# Editing a minibinder against a dynein light chain

The binder covered a helix and the neighbouring N-terminal strand of a dynein light chain from Metakinetoplastina. All structures and binding outcomes here were predicted by computer, not measured.

Target: MAGTVAVVKESAMSRELQQDCIDCAAYALHELGLHEQTAIAQFIKRELDSKYGSRFHCIVGRSFGSYVGHDGQYFVYFLIGDCAFLIWRTVDTFEERVFYVPVDDLAIGRLQ

Starting minibinder: GLSAEEIFRLFQEELRRARTDEERRRVFEKYQRIVRENGNDNMKLRIMGDRYVFSYSDGNEIYVYIERRQ

The two are predicted to dock like this:
């Protein structure tokens, strides 16, 4: 039986978290179907928030541009077939030096 | 050592032979241990909902296999 293949295009996550993101995405596609992209994104976000804490975000689609702020250690962009997944985490903003990275965020359309 | 594909094939074969939930649980635990001991942090076997999910990485590709738990 052929499995699902995810091709990582860019990642700033640990190997463990990256693999969890991809497992969640593959599972969601399997259970919900390719056309249920909003439901897939919601499932992925909720599973990751539950396991790793809040503030995960997810975009799923065949074609999209994005420009997002992220924690430099919590970003992954990968493809499963014709479907692209962008998953990232934002941090709380408070007096300490925790950032969104709005200037250096790479929109998918700007990644080479 | 066994490749990730060989480990998963053996897991599937033993699952097909299991007749009870207890036997399926024991097969899962056995292979989860094998993956842990033989994986270089690039293999993972876990349960998600009603599925077994096995994944492994090879370069920038991650292969994911989903199997029914029943």
């Amino acid at each position: 039986m052929a499995g699902t293949v995810a091709v990582v295009k860019e990642s700033a996550m640990s190997r463990e978290l990256q693999q969890d993101c991809i497992d969640c995405a593959a599972y969601a596609l399997h259970e919900l179907g390719l056309h249920e992209q909003t439901a897939i994104a919601q499932f992925i976000k909720r599973e990751l928030d539950s396991k790793y804490g809040s503030r995960f975000h997810c975009i799923v689609g065949r074609s999209f541009g994005s420009y997002v702020g992220h924690d430099g250690q919590y970003f992954v962009y990968f493809l499963i077939g014709d479907c692209a997944f962008l998953i990232w985490r934002t941090v709380d903003t408070f007096e300490e030096r925790v950032f969104y990275v709005p200037v250096d965020d790479l929109a998918i359309g700007r990644l080479q | 050592g066994l490749s990730a594909e060989e480990i998963f094939r053996l897991f599937q074969e033993e699952l097909r032979r299991a007749r009870t939930d207890e036997e399926r649980r024991r097969v899962f635990e056995k292979y989860q241990r094998i993956v842990r001991e033989n994986g270089n942090d690039n293999m993972k076997l876990r349960i998600m909902g009603d599925r077994y999910v096995f994944s492994y990485s090879d370069g920038n590709e991650i292969y994911v296999y989903i199997e029914r738990r029943q």

The binder's third strand paired with target residues T4 to V8, while its first two strands lay across the helix bearing Q19, D20, D23 and Y27. Each step edited the best design so far, called the parent.

Step 1. Against the starting design, E61R/I62V won on predicted affinity. In the third strand, R61 touched target V7 as well as V5, while the smaller V62 kept its backbone hydrogen bond to target A6 and its contact with I22. The arginine's longer reach may have helped, though neither edit was tried alone. Both were kept.

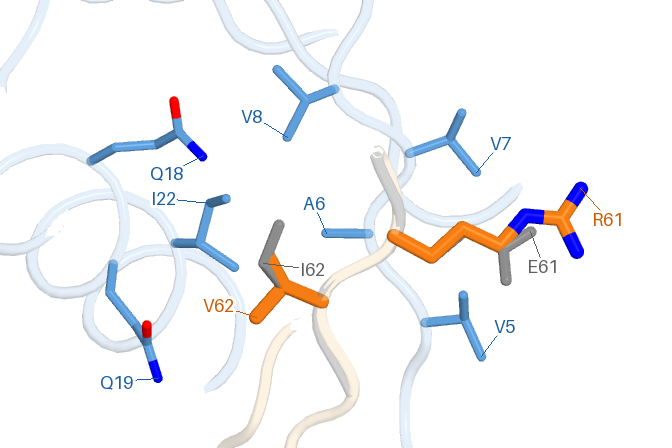
I62V and E61R beside target V5, A6, V7 and I22, with old side chains gray, new ones orange and target residues blue. In every panel, a dashed line is a polar contact in that particular model; the text counts only contacts that most of the models share.

Step 2. With Q12R/R16E, the modelled hold on the target was neither tighter nor looser. In the binder's first helix, position 16 made no steady contact in either form. Binder R12, F8 and Y65 all picked up target M1, apparently to little benefit. The parent stayed.

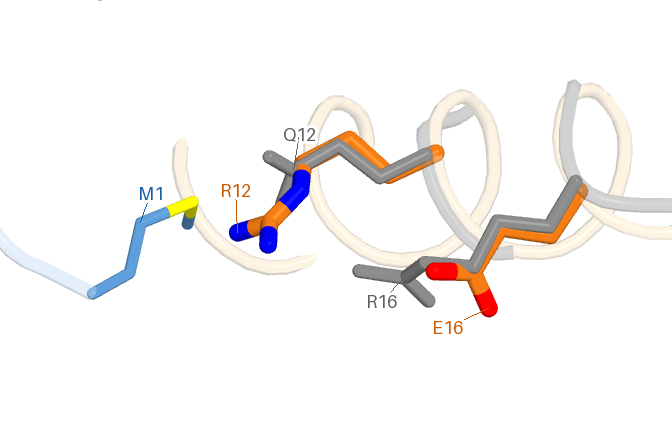
Q12R and R16E with target M1.

Step 3. The N60Q/R61E variant was expected to bind far less tightly than the parent, and was dropped. Binder loop residue N60 had bonded backbone to backbone with target V8, and R61 had rested on V5 and V7. The variant could not be placed reliably, leaving the cause uncertain.

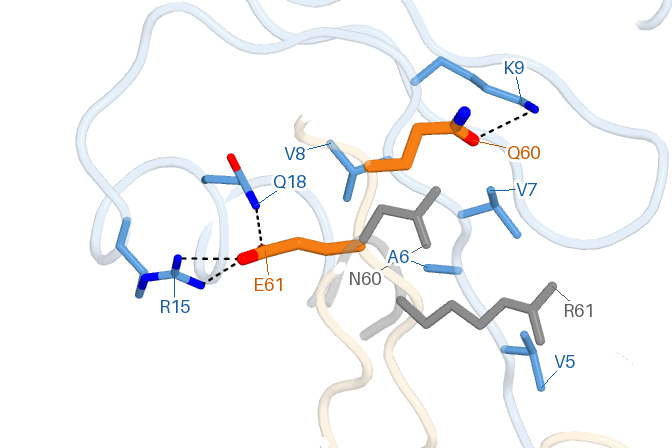
R61E and N60Q near target V5, V7 and V8.

Step 4. On this prediction, N42H/R46Y/S55A made binding much weaker. Loop residue H42 kept a hydrogen bond to target R15. In the first strand, however, Y46 traded salt bridges with target D20 and D23 for a hydrogen bond and packing at D23. In the second, A55 lost the serine's hydrogen bonds to Q19 and D23. Leaving this acidic patch with fewer partners was the likely cost, and the edits were discarded.

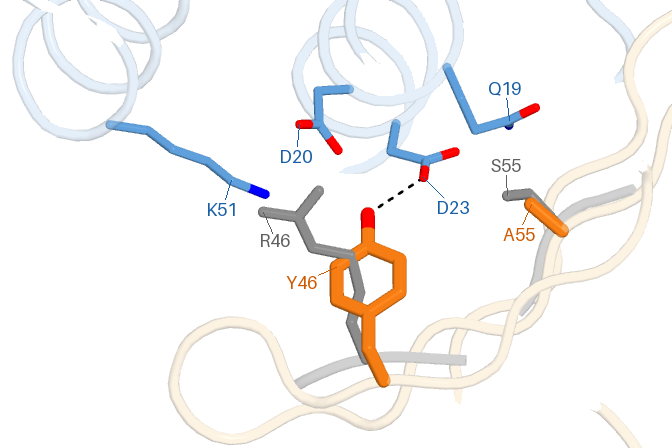
R46Y and S55A facing target Q19, D20 and D23.

Step 5. M48L/G49R/I66F beat the parent on computed affinity. First-strand L48 still lay on target D23, C24 and Y27, exchanging F43 for E47. Where the loop glycine had only grazed target Y27, R49 lay against it and formed a salt bridge with E47. Third-strand F66 left target H30 for A26, Y27 and E31, and binder D50 gained a hydrogen bond to Y27. Enclosing this tyrosine plausibly outweighed the bonds that binder S55 lost to Q19. All three edits were carried forward.

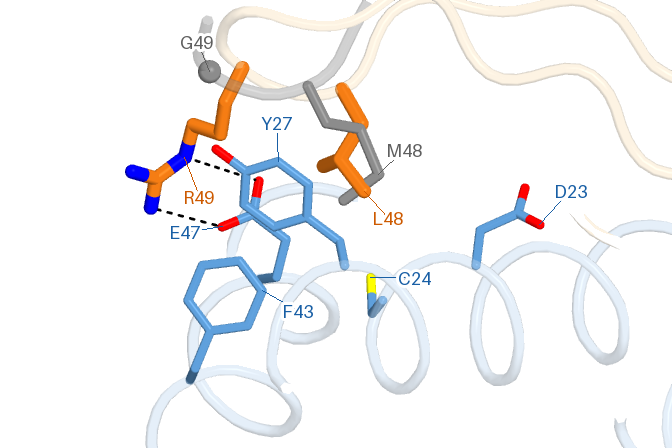
M48L and G49R around target C24, Y27, F43 and E47.

Step 6. D41W/V64N loosened the predicted hold and was rejected. Loop position 41 only skimmed target R15 and Q19, even as tryptophan. Third-strand N64 kept the backbone bond to target T4 and the contact with A26, but hydrogen-bonded to D23 where valine had packed against it. An amide may suit this spot less well than valine, which is nonpolar and favors strands. The binder also lost touch with target M1.

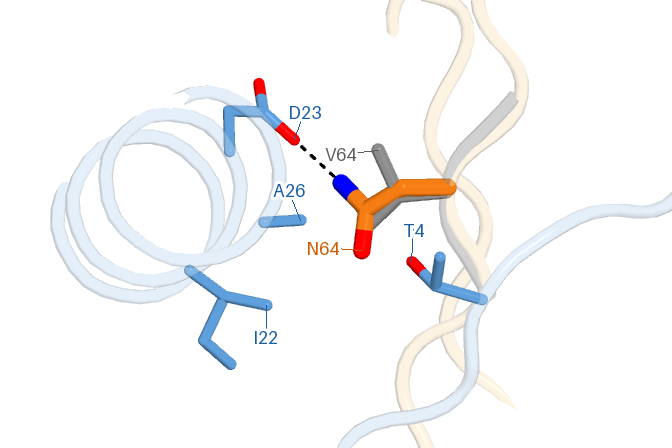
V64N among target T4, D23 and A26.

Step 7. The R16E/K44Y/R46K variant was expected to bind more tightly than the parent, and replaced it. In the first strand, Y44 gave up a salt bridge with target D20 but spread over R15, E16 and Q19, keeping the hydrogen bond to the E16 backbone. K46 preserved the salt bridges with D20 and D23. Both old side chains had put positive charge near target K51, so broader packing and less repulsion may explain the gain. Binder position 16 again had no steady contact.

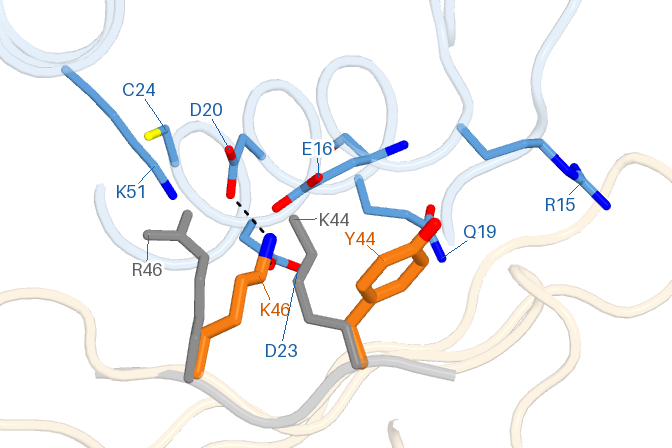
R46K and K44Y near target R15, E16, Q19, D20, D23 and K51.

Step 8. By prediction, Y56S/S57H/R61M weakened binding. In the second strand, S56 lost a marginal contact with target Q19, while H57 kept a hydrogen bond to Q19 and added one to R15. M61 still touched target V5. Elsewhere, binder Y44 lost its bond to the target backbone, L48 left E47 and V62 left Q19, losses that may have outweighed the new bond. The parent was retained.

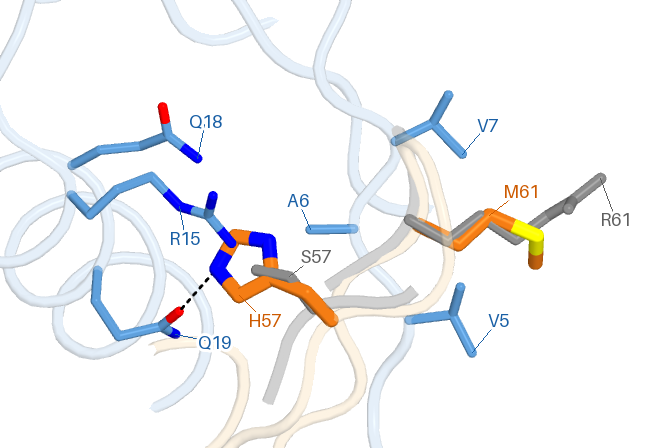
S57H and R61M near target V5, R15 and Q19.

Step 9. N42Q/Y63F tied with the parent on predicted affinity and was not adopted. Loop residue Q42 lost the hydrogen bond to target R15, and third-strand F63 sat on V5 as tyrosine had. The tie suggested that neither that bond nor the tyrosine hydroxyl mattered much.

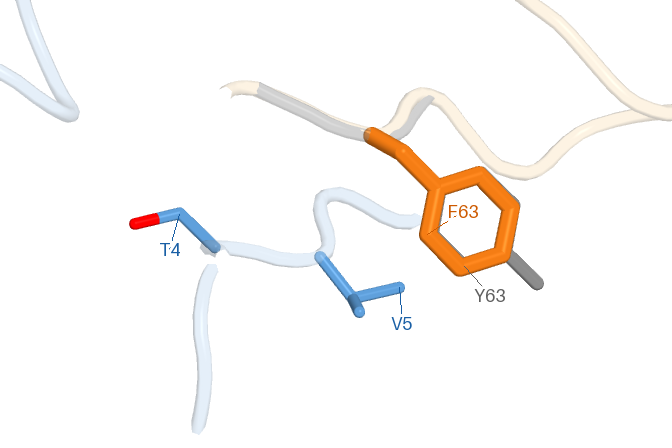
Y63F beside target T4 and V5.

Step 10. R49M/R61P left the modelled hold far looser and was discarded. The binder shifted to another pose, with M49 on target Y27 and E31 but no salt bridge to E47, and P61 on E10 instead of V5. Proline lacks a backbone amide hydrogen and fits strands poorly, so it may have disturbed the pairing.

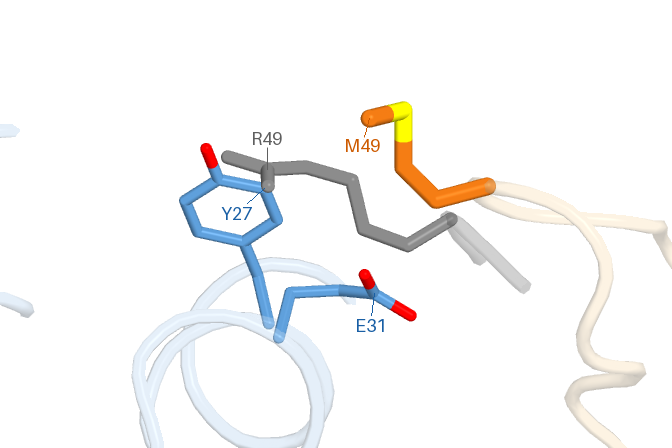
R49M near target Y27 and E31, with the parent superimposed on the variant's pose.

Step 11. The D50R/V62I variant was expected to bind much less tightly than the parent. Loop residue R50 lost the hydrogen bond to target Y27, and binder R51 no longer packed against Y27 and E31. I62 retained target A6 and I22 while swapping Q19 for V8. Three consecutive arginines may have unsettled the loop, although returning to isoleucine could also have cost something. Neither edit was kept.

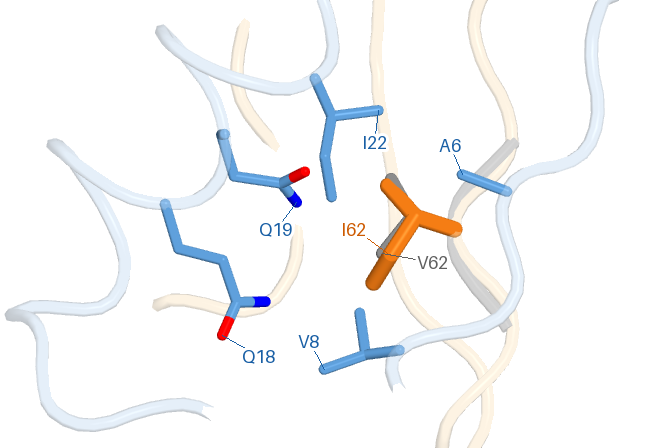
V62I among target A6, V8, Q19 and I22.

Step 12. On this prediction, Y56I/R61A/F66Y made binding far weaker, and it was set aside. No dependable pose emerged. In the parent, Y56 had brushed target Q19, R61 had covered V5, and F66 had nestled against A26, Y27 and E31. An added hydroxyl might fit poorly there, but no new contacts were available to check this.

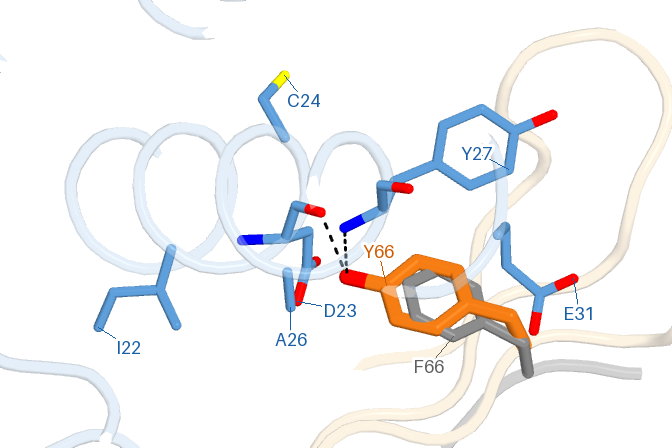
F66Y near target A26, Y27 and E31.

Step 13. S55R/N60R/E67A lost heavily on computed affinity and was rejected. The binder docked differently: R55 and R60 had no steady partners, forfeiting bonds to target D23 and V8. Third-strand A67, where glutamate had grazed target M1, now paired with T4, previously the partner of binder V64. This suggested that the strands had slipped out of register.

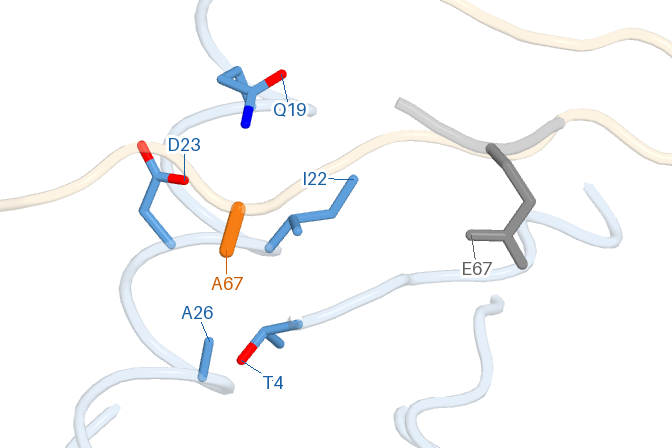
E67A beside target T4, with the parent overlaid on the variant's pose.

Step 14. With Y44D/K46Y/V64Y, the predicted hold was much looser, so the parent stayed. No trustworthy placement was found. The edits removed the ring lying on target R15, E16 and Q19, removed the charge pairing with D20 and D23, and put a bulky residue where valine had fitted against D23 and A26. Any of these could have been responsible.

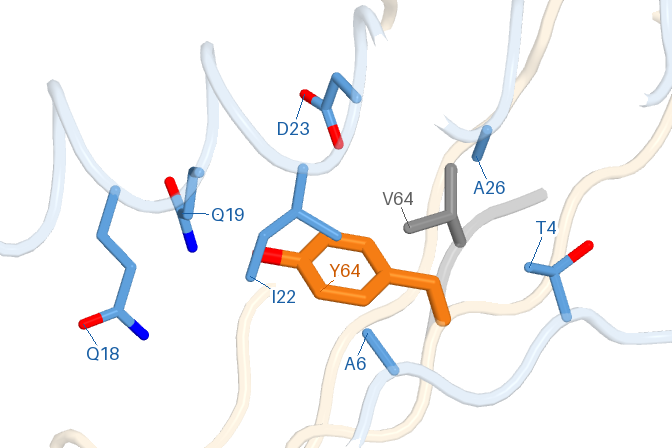
V64Y near target T4, D23 and A26.

Step 15. The S55R/R61F/V62Y variant was expected to bind far more weakly than the parent, and was dropped. Its position on the target was uncertain. Small S55 had bonded to target D23, R61 had touched V5, and V62 had tucked against Q19 and I22. Crowding at 55 or 62 was a plausible cause.

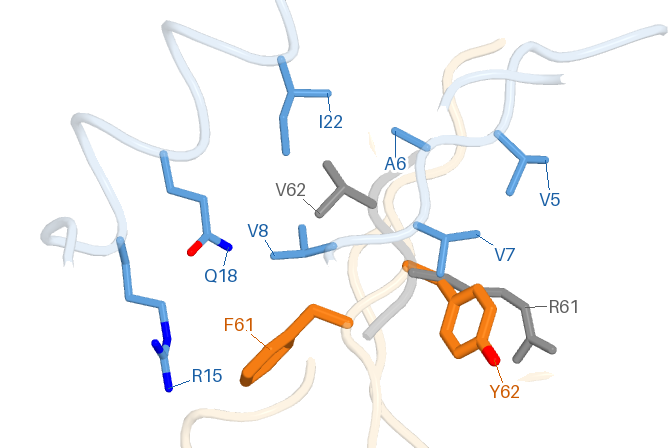
V62Y and R61F near target V5, A6 and I22.

Step 16. By prediction, S55H/Y56L weakened binding greatly and was not kept. In the second strand, H55 still hydrogen-bonded to target D23 and now pressed on Q19 and D23, while L56 had no steady contact. Binder K46 lost its salt bridge to D23, and Y44 lost its contacts with target E16. The larger histidine may have displaced these neighbours.

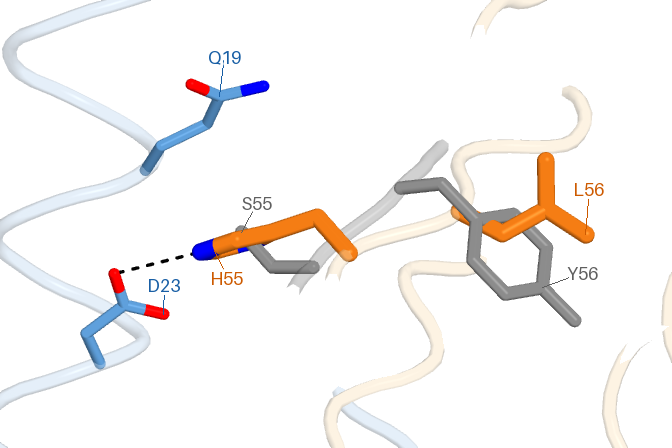
S55H and Y56L beside target Q19 and D23.

The best design came from step 7 and carried R16E/K44Y/R46K/M48L/G49R/E61R/I62V/I66F. It was predicted to bind far better than the starting design, with a confidently modelled interface.

Final minibinder: GLSAEEIFRLFQEELERARTDEERRRVFEKYQRIVRENGNDNMYLKILRDRYVFSYSDGNRVYVYFERRQ

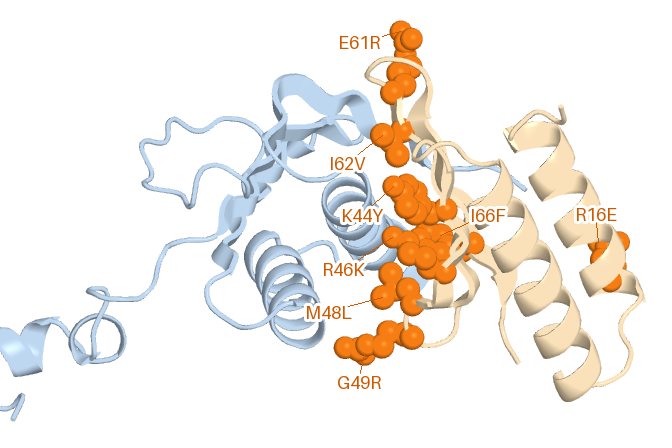
The final complex, with the target pale blue, the binder pale orange and side chains that differ from the start as orange spheres.

Because edits always came in groups, the preferences at individual positions remained inferences. The predictions favored a binder strand paired with target T4, A6 and V8 through positions 64, 62 and 60, with compact valines at 62 and 64 facing the helix and arginine at 61 over V5. Along the helix, they favored tyrosine at 44 over target R15, E16 and Q19, lysine at 46 bridging D20 and D23 clear of K51, and a small serine at 55 bonding to D23. Target Y27 was best surrounded by binder L48, R49, D50, R51 and F66, with the two arginines pairing with target E47 and E31.

The same predictions argued against bulk at binder positions 55, 62 and 64, proline in the pairing strand, and giving up the charges at 46, 49 or 50. Extra contact with target M1 brought no evident reward.